Designing a minibinder against ribosomal protein uL22

The target was uL22, a protein of the large ribosomal subunit, from the Terrabacteria group. Its binding site, rich in arginine and lysine, spanned several strands and a neighbouring helical surface.

Target sequence (possibly one domain of the protein): MANRVRAVARYIRISPYKARLVCNLVKGMRAEEALDVLRFTPKKAARYVAKLIRSAMANAENNYGLSPADLYVVDIRADDGPRYKRVRFAARGRVRPILKRTTHLTVVLEERVSE

Starting binder, 78 residues: PNLSEEEDKEIRKVVDAQLDEAREEIVEEVLAEAEEEGLSEEEANELLDERFDEAQLEILKKNFGQADKEGFVVYSDQ

In silico complex, binder last:
């Protein structure tokens, strides 16, 4: 079996659509390369995706002894999280309801070693 | 390890209730502050957004126990 590490970040306050664009950008990349791409990606979601990948890499190294250089982003996706009710003040002292979307990010890293 | 689907659903119900209560409290607090301080609508909405973000972070941290200072819950497994 290939060595895999999965990490999930839940309840992230970004829209799932915007998060998916960033996920698709790095899917299939070597994890260290993905982090380099995300560092220069001017999207709010890039910070969250990079943090999740770094967390999975650290866990792979610390818990399973895997080399970060050999890890690949074999799956990464953004799923819909709950929408949270908030309000904003509007004209004439009114209070208007709004919904803020959240996202659950999942990453799977897999070790691939050249022989 | 990570929560089961049923455990997650139960915690989410608690989180939703706490967020609803916090929302009501925050609206009252910000309205009072805006009146006292003479805040504009824009300033009051800025304050409202800040208070909502703070409350959401604290409620998620309290109930899931894994939220970091950036305000989201991280699980890791193999």
């Amino acid at each position: 079996m290939a060595n895999r590490v999965r990490a999930v970040a839940r309840y992230i306050r970004i829209s799932p659509y915007k998060a998916r664009l960033v996920c698709n950008l790095v899917k299939g990349m070597r994890a260290e390369e993905a982090l380099d791409v995300l560092r220069f990606t001017p999207k709010k979601a890039a910070r969250y995706v990079a943090k999740l990948i770094r967390s999975a890499m650290a866990n792979a190294e610390n818990n399973y002894g895997l080399s970060p250089a050999d890890l690949y982003v074999v799956d990464i996706r953004a799923d819909d999280g709950p929408r949270y009710k908030r309000v904003r003040f509007a004209a004439r002292g009114r209070v208007r309801p709004i919904l803020k979307r959240t996202t659950h990010l999942t990453v799977v890293l897999e070790e691939r070693v050249s022989e | 390890p990570n929560l089961s689907e049923e455990e997650d659903k139960e915690i989410r119900k608690v989180v939703d209730a706490q967020l609803d209560e916090a929302r009501e409290e925050i609206v009252e607090e910000v309205l009072a502050e805006a009146e006292e301080e003479g805040l504009s609508e824009e300033e009051a909405n800025e304050l409202l957004d800040e208070r909502f973000d703070e409350a959401q972070l604290e409620i998620l941290k309290k109930n899931f126990g894994q939220a970091d200072k950036e305000g989201f819950v991280v699980y890791s497994d193999q």

The starting binder had two helices, a loop and a C-terminal strand. The helices lay against target Tyr11 and the stretch from Tyr84 to Ala91, while the strand formed backbone hydrogen bonds with target Arg6, Val8 and Arg10. Each trial made one or more substitutions in the best design so far, the incumbent, and was compared with it. All structures and binding effects came from computation, not measurement.

In trial 1, the predicted change in binding for Ser76→Gln was negligible. This serine in the binder's strand had hydrogen-bonded to target Asn59, whereas glutamine simply rested against it. The hydrogen bond seemed dispensable, and the starting design remained the incumbent.

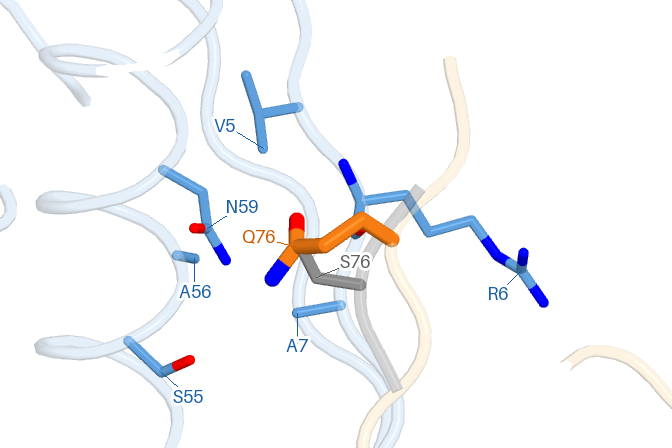
Ser76→Gln, with the old side chain in gray, the new one in orange and target residues, including Ser55 and Asn59, in blue. Only one of the repeated predictions is pictured each time, with dashes for its possible hydrogen bonds; the discussion ignores those that don't recur across predictions.

Trial 2 changed the binder's helices by Asp8→Glu, Arg23→Trp and Gln56→Met, with no net effect on modelled binding. Glu8 preserved the salt bridge to target Arg10. Trp23 lay against target Pro82, Arg83 and Tyr84, where arginine had met Lys85 and Arg86. Met56 exchanged contact with target Tyr84 and a hydrogen bond to Arg86 for contact with Tyr11. The pose shifted, gains may have offset losses, and the set was dropped.

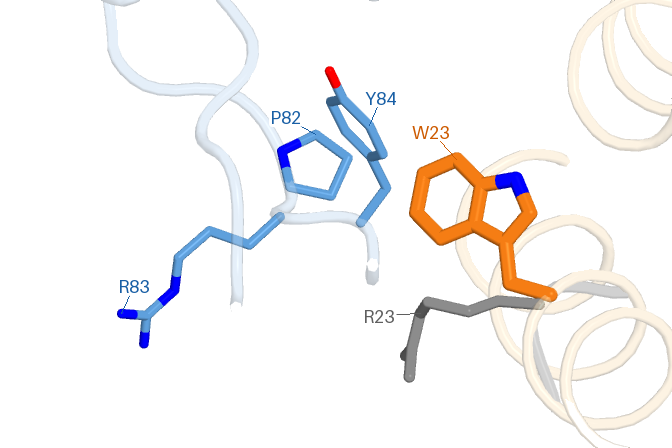
Arg23→Trp beside target Pro82, Arg83 and Tyr84, with the old binder overlaid on the new pose.

In trial 3, the Asp53→Glu variant's affinity was estimated to be close to the incumbent's. The longer acid, in the second helix, kept the salt bridge to target Arg86 and added one to Arg13, while binder Tyr75 lost its packing against target Val8. The extra charge pair brought no evident benefit, and aspartate stayed.

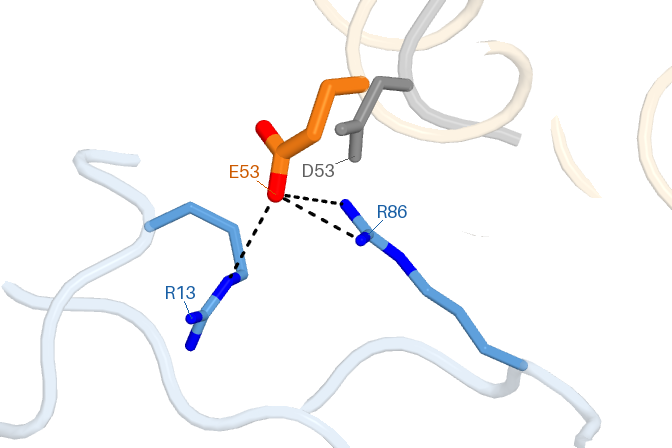
Asp53→Glu with target Arg13 and Arg86.

For Val74→Ile, in trial 4, the predicted change in binding was an increase. Valine, in the binder's strand, had only grazed the target. Isoleucine settled against target Ala9, Lys51 and Leu52, its extra carbon probably filling a largely nonpolar space between strand and helix. The pose also shifted: binder Val15 and Asp16 reached target Tyr11, while binder Val30 and Leu31 left target Phe89. This variant became the incumbent.

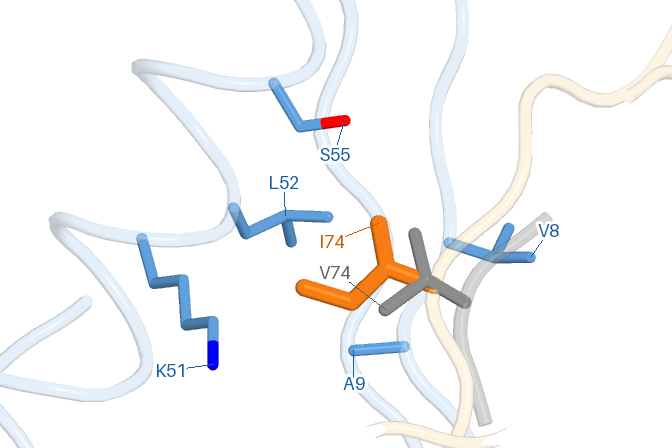
Val74→Ile among target Val8, Ala9, Lys51, Leu52 and Ser55.

Trial 5 changed the binder by Gln56→Met, Lys69→Glu and Glu70→Asp. What followed was weaker modelled binding. Methionine lost glutamine's hydrogen bonds to target Arg13 and the Tyr11 backbone, touching Tyr84 instead in a shifted pose. In the binder's loop, residue 69 had no lasting contact in either form, and residue 70 switched its salt bridge from target Arg47 to Lys51. The lost hydrogen bonds were a plausible cause, but no substitution was tested alone. The set was discarded.

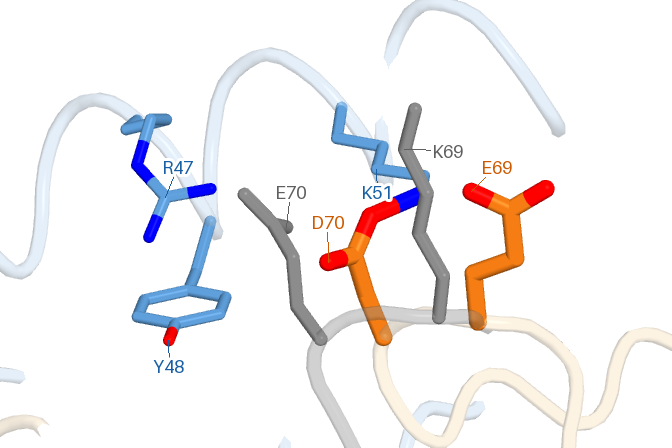
Glu70→Asp and Lys69→Glu with target Arg47, Tyr48 and Lys51.

In trial 6, the Ile74→Lys variant's affinity was estimated to be lower than the incumbent's. Lysine gave up the contacts with target Ala9, Lys51 and Leu52 and merely brushed Ser55, and the pose moved. A positive charge presumably suited neither the nonpolar space nor the nearby target Lys51. Isoleucine was retained.

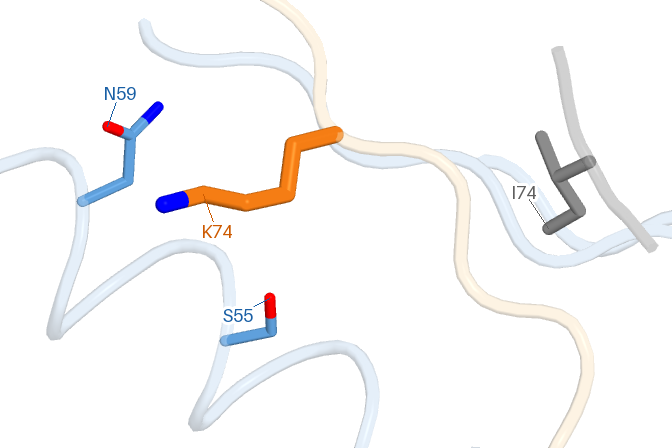
Ile74→Lys near target Ser55 and Asn59, with the old binder overlaid on the new pose.

In trial 7, the predicted change in binding for Asp77→Ile was a large increase. At the end of the binder's strand, isoleucine gave up a salt bridge to target Arg6, kept the backbone hydrogen bond and packing with that residue, and also reached Val8. Elsewhere, binder Glu5 took up a salt bridge with target Arg6. A branched, nonpolar side chain probably both favored the strand conformation and covered the target's strand better. The substitution was carried forward.

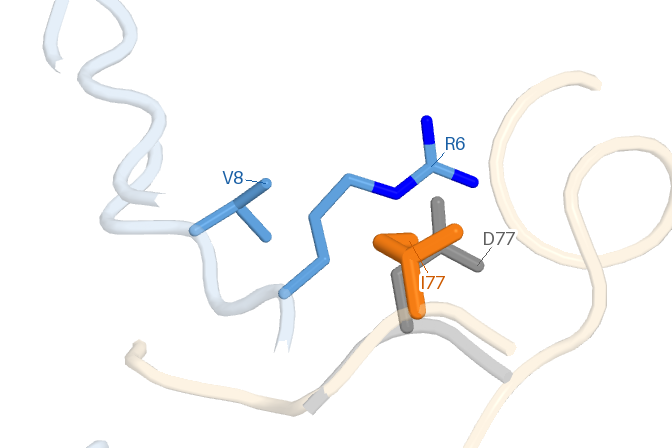
Asp77→Ile with target Arg6 and Val8.

Trial 8 changed the first helix by Arg12→Asp, and modelled binding was severely impaired. Arginine had lain against target Arg10 despite their like charges. Aspartate formed a salt bridge there and hydrogen bonds to target Tyr11 and His104, so the local contacts did not explain the result. The cost may have come from the accompanying shift in pose, which parted binder Glu5 from target Arg6 and broke contacts of binder Asp16 and Leu19 with target Tyr11. Arginine stayed.

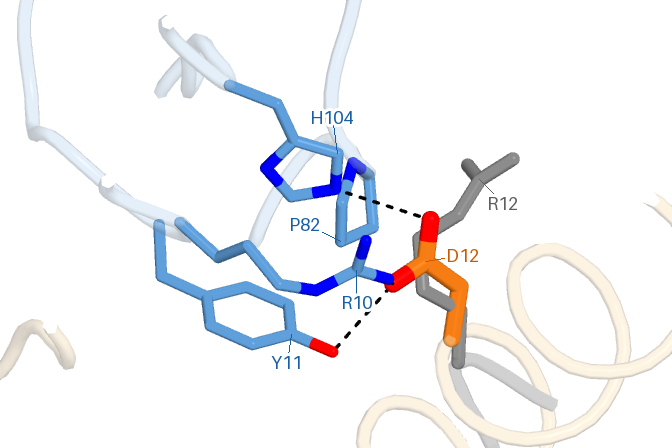
Arg12→Asp with target Arg10, Tyr11, Pro82 and His104, the old binder overlaid on the new pose.

In trial 9, the Ile77→Ser variant's affinity was estimated to be far below the incumbent's. Serine kept the backbone pairing with target Arg6, added a hydrogen bond to it and still touched Val8. With both aspartate and serine inferior here, isoleucine's nonpolar bulk or strand preference appeared to matter more than polar bonds, and it was retained.

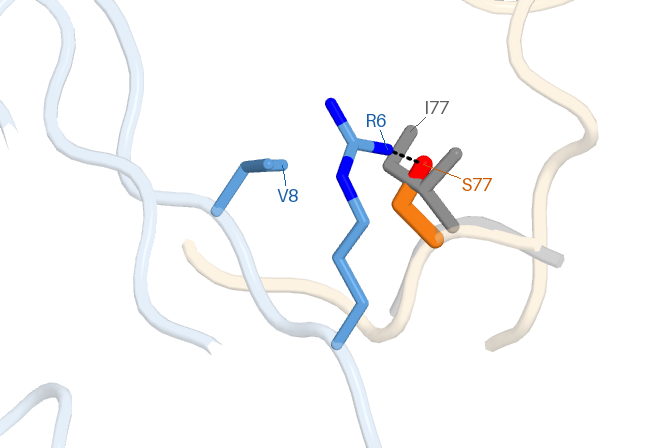
Ile77→Ser with target Arg6 and Val8.

For Phe52→Ile, in trial 10, essentially no change in binding was predicted. Phenylalanine, in the second helix, had leaned on target Tyr84 and hydrogen-bonded through its backbone to Arg13, while isoleucine hardly reached the target. A new salt bridge between binder Glu24 and target Lys85 may have compensated. The incumbent stood.

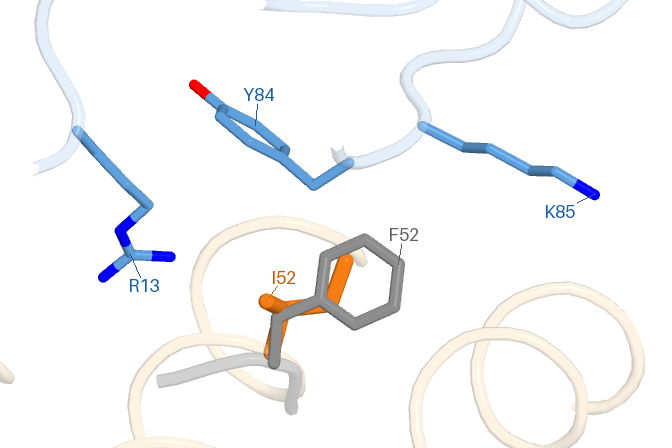
Phe52→Ile with target Arg13, Tyr84 and Lys85.

Trial 11 changed the binder by Leu39→Val, Leu60→Val and Val73→Leu. A large loss of modelled binding followed. Loop residue 39 only skimmed target Phe89 in either form. In the second helix, the shorter Val60 no longer reached target Tyr11, and in the strand, Leu73 kept its backbone bond to target Arg10 but lost the packing against it. Either loss could have been responsible, and all three substitutions were dropped.

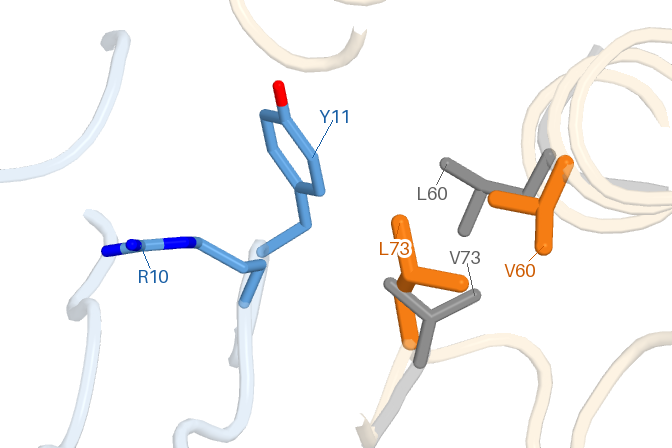
Val73→Leu and Leu60→Val with target Arg10 and Tyr11.

In trial 12, the Ser76→Ala variant's estimated affinity was near the incumbent's. Alanine could not hydrogen-bond to target Asn59 and made only glancing contacts. As with glutamine, losing that bond seemed to cost little. Serine stayed.

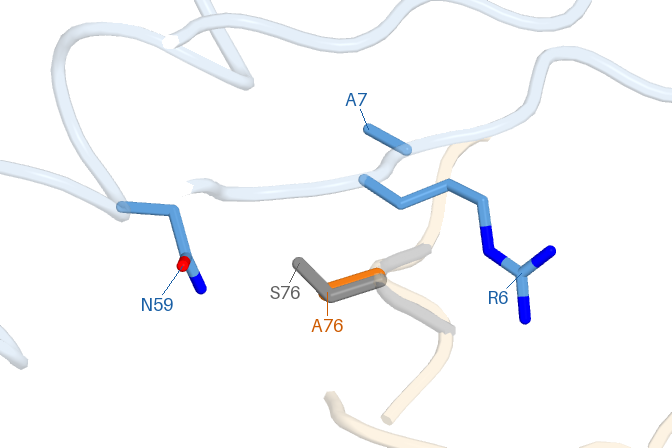
Ser76→Ala with target Arg6, Ala7 and Asn59.

In trial 13, the predicted change in binding for Pro1→Ser, Arg23→Asn and Glu70→Asp was an increase. Binder residue 1 made no stable contact before or after. Asn23 removed a positive charge from beside target Arg13, stayed against Tyr84 and hydrogen-bonded to the backbone of Lys85 instead of Arg83, while binder Glu24 gained a salt bridge to target Lys85. Asp70 kept the salt bridge to target Arg47 but lost a hydrogen bond to Tyr48. Relief of repulsion was a plausible explanation, though no single substitution could be credited. All three entered the incumbent.

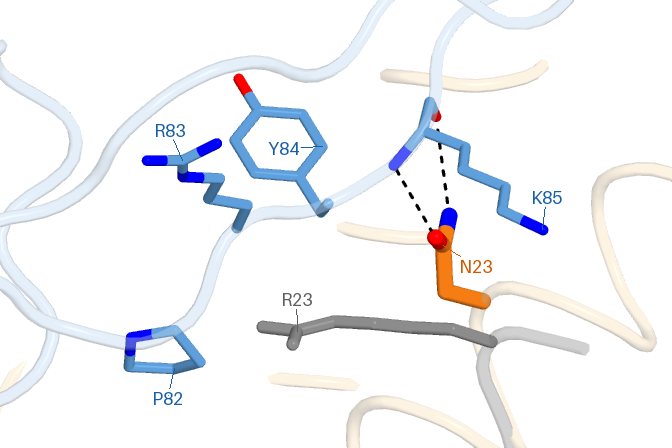
Arg23→Asn with target Pro82, Arg83, Tyr84 and Lys85.

Trial 14 changed the second helix by Glu41→Met, which impaired modelled binding. Glutamate had formed a salt bridge with target Arg88 and a hydrogen bond to the Phe89 backbone. Methionine could make neither, and its contact with target Phe89 and Ala90 apparently did not make up for them. It was not kept.

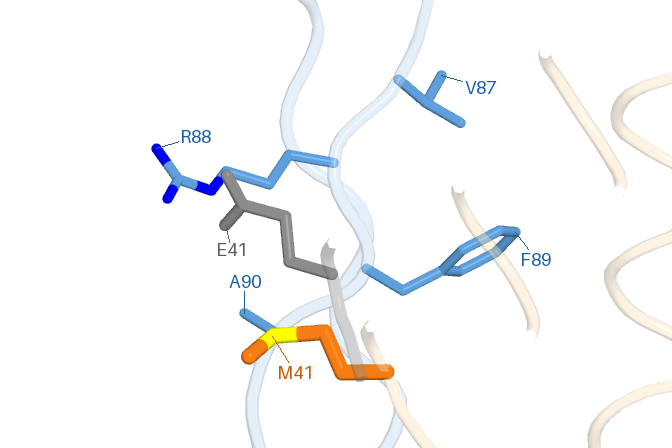
Glu41→Met with target Val87, Arg88, Phe89 and Ala90.

In trial 15, the Leu31→Tyr variant's affinity was estimated to be about level with the incumbent's. Leucine, in the first helix, had touched target Val87 and Val95. Tyrosine kept Val95 and traded Val87 for a hydrogen bond to the backbone of target Gly93, seemingly an even exchange. Leucine stayed.

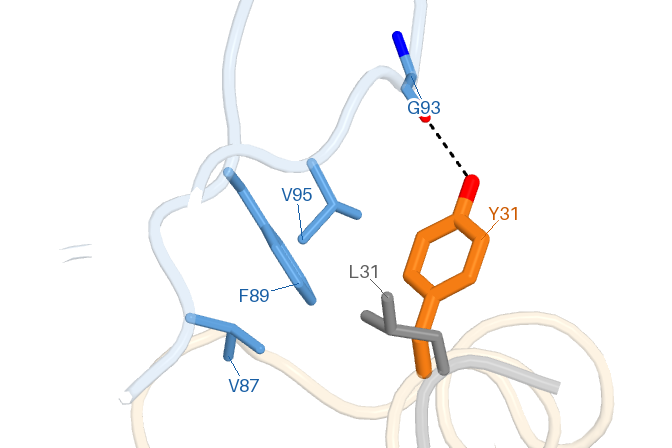
Leu31→Tyr with target Val87, Phe89, Gly93 and Val95.

For Asp49→Asn, in trial 16, no appreciable change in binding was predicted. Neutralizing this acid in the second helix reduced its salt bridge with target Arg86 to a faint contact, suggesting that the pair contributed little. The incumbent was unchanged.

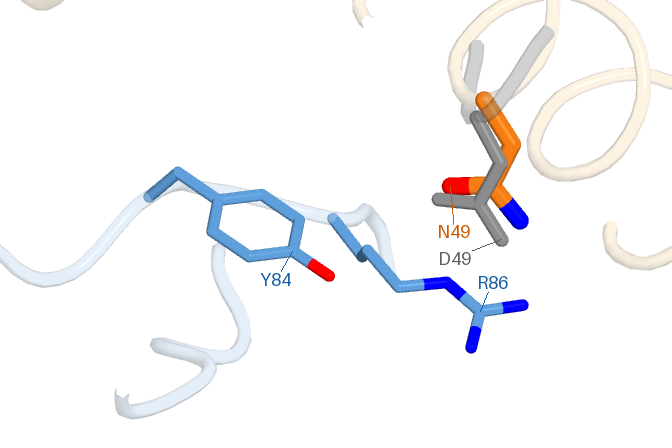
Asp49→Asn with target Tyr84 and Arg86.

Trial 17 changed the loop between the helices by Ser40→Thr, with no net effect on modelled binding. Both side chains sat at the fringe of target Phe89, where an added methyl group probably had little to engage. It was not adopted.

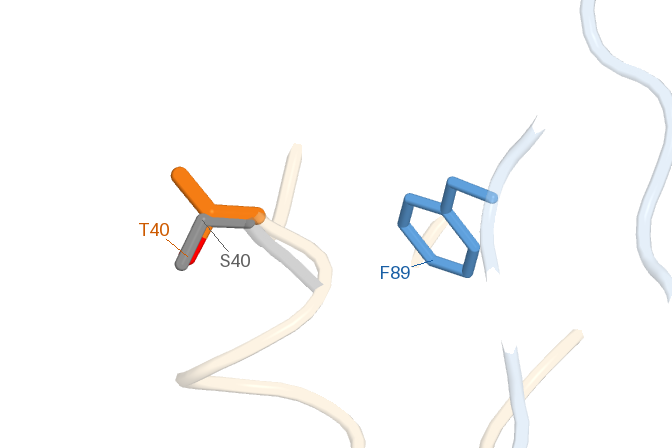
Ser40→Thr with target Phe89.

The best design overall came from trial 13 and carried Pro1→Ser, Arg23→Asn, Glu70→Asp, Val74→Ile and Asp77→Ile. It was predicted to bind far better than the starting binder, and its interface was modelled with confidence.

Final sequence: SNLSEEEDKEIRKVVDAQLDEANEEIVEEVLAEAEEEGLSEEEANELLDERFDEAQLEILKKNFGQADKDGFVIYSIQ

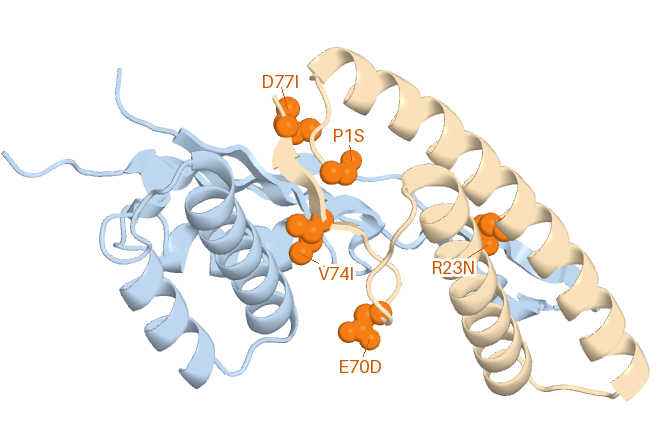
The whole final complex, with the target in pale blue, the binder in pale orange and side chains that differ from the start as orange spheres.

The predictions chiefly favored a binder strand paired with target Arg6, Val8 and Arg10 and bearing branched, nonpolar side chains: Ile74 against target Ala9, Lys51 and Leu52, and Ile77 over target Arg6 and Val8. They also favored glutamate at binder position 41, facing target Arg88. Combined substitutions gave less certain support to binder Leu60 against target Tyr11, Val73 against target Arg10, a hydrogen-bonding Gln56 and a neutral residue at 23. Binder positions 31, 40, 49, 52, 53 and 76 tolerated the replacements tried.

The predictions argued against lysine at binder position 74, aspartate or serine at 77, methionine at 41 and aspartate at 12. Although the site was strongly basic, adding a salt bridge did not reliably improve modelled binding, and the clearest gains came from nonpolar fit along the paired strand.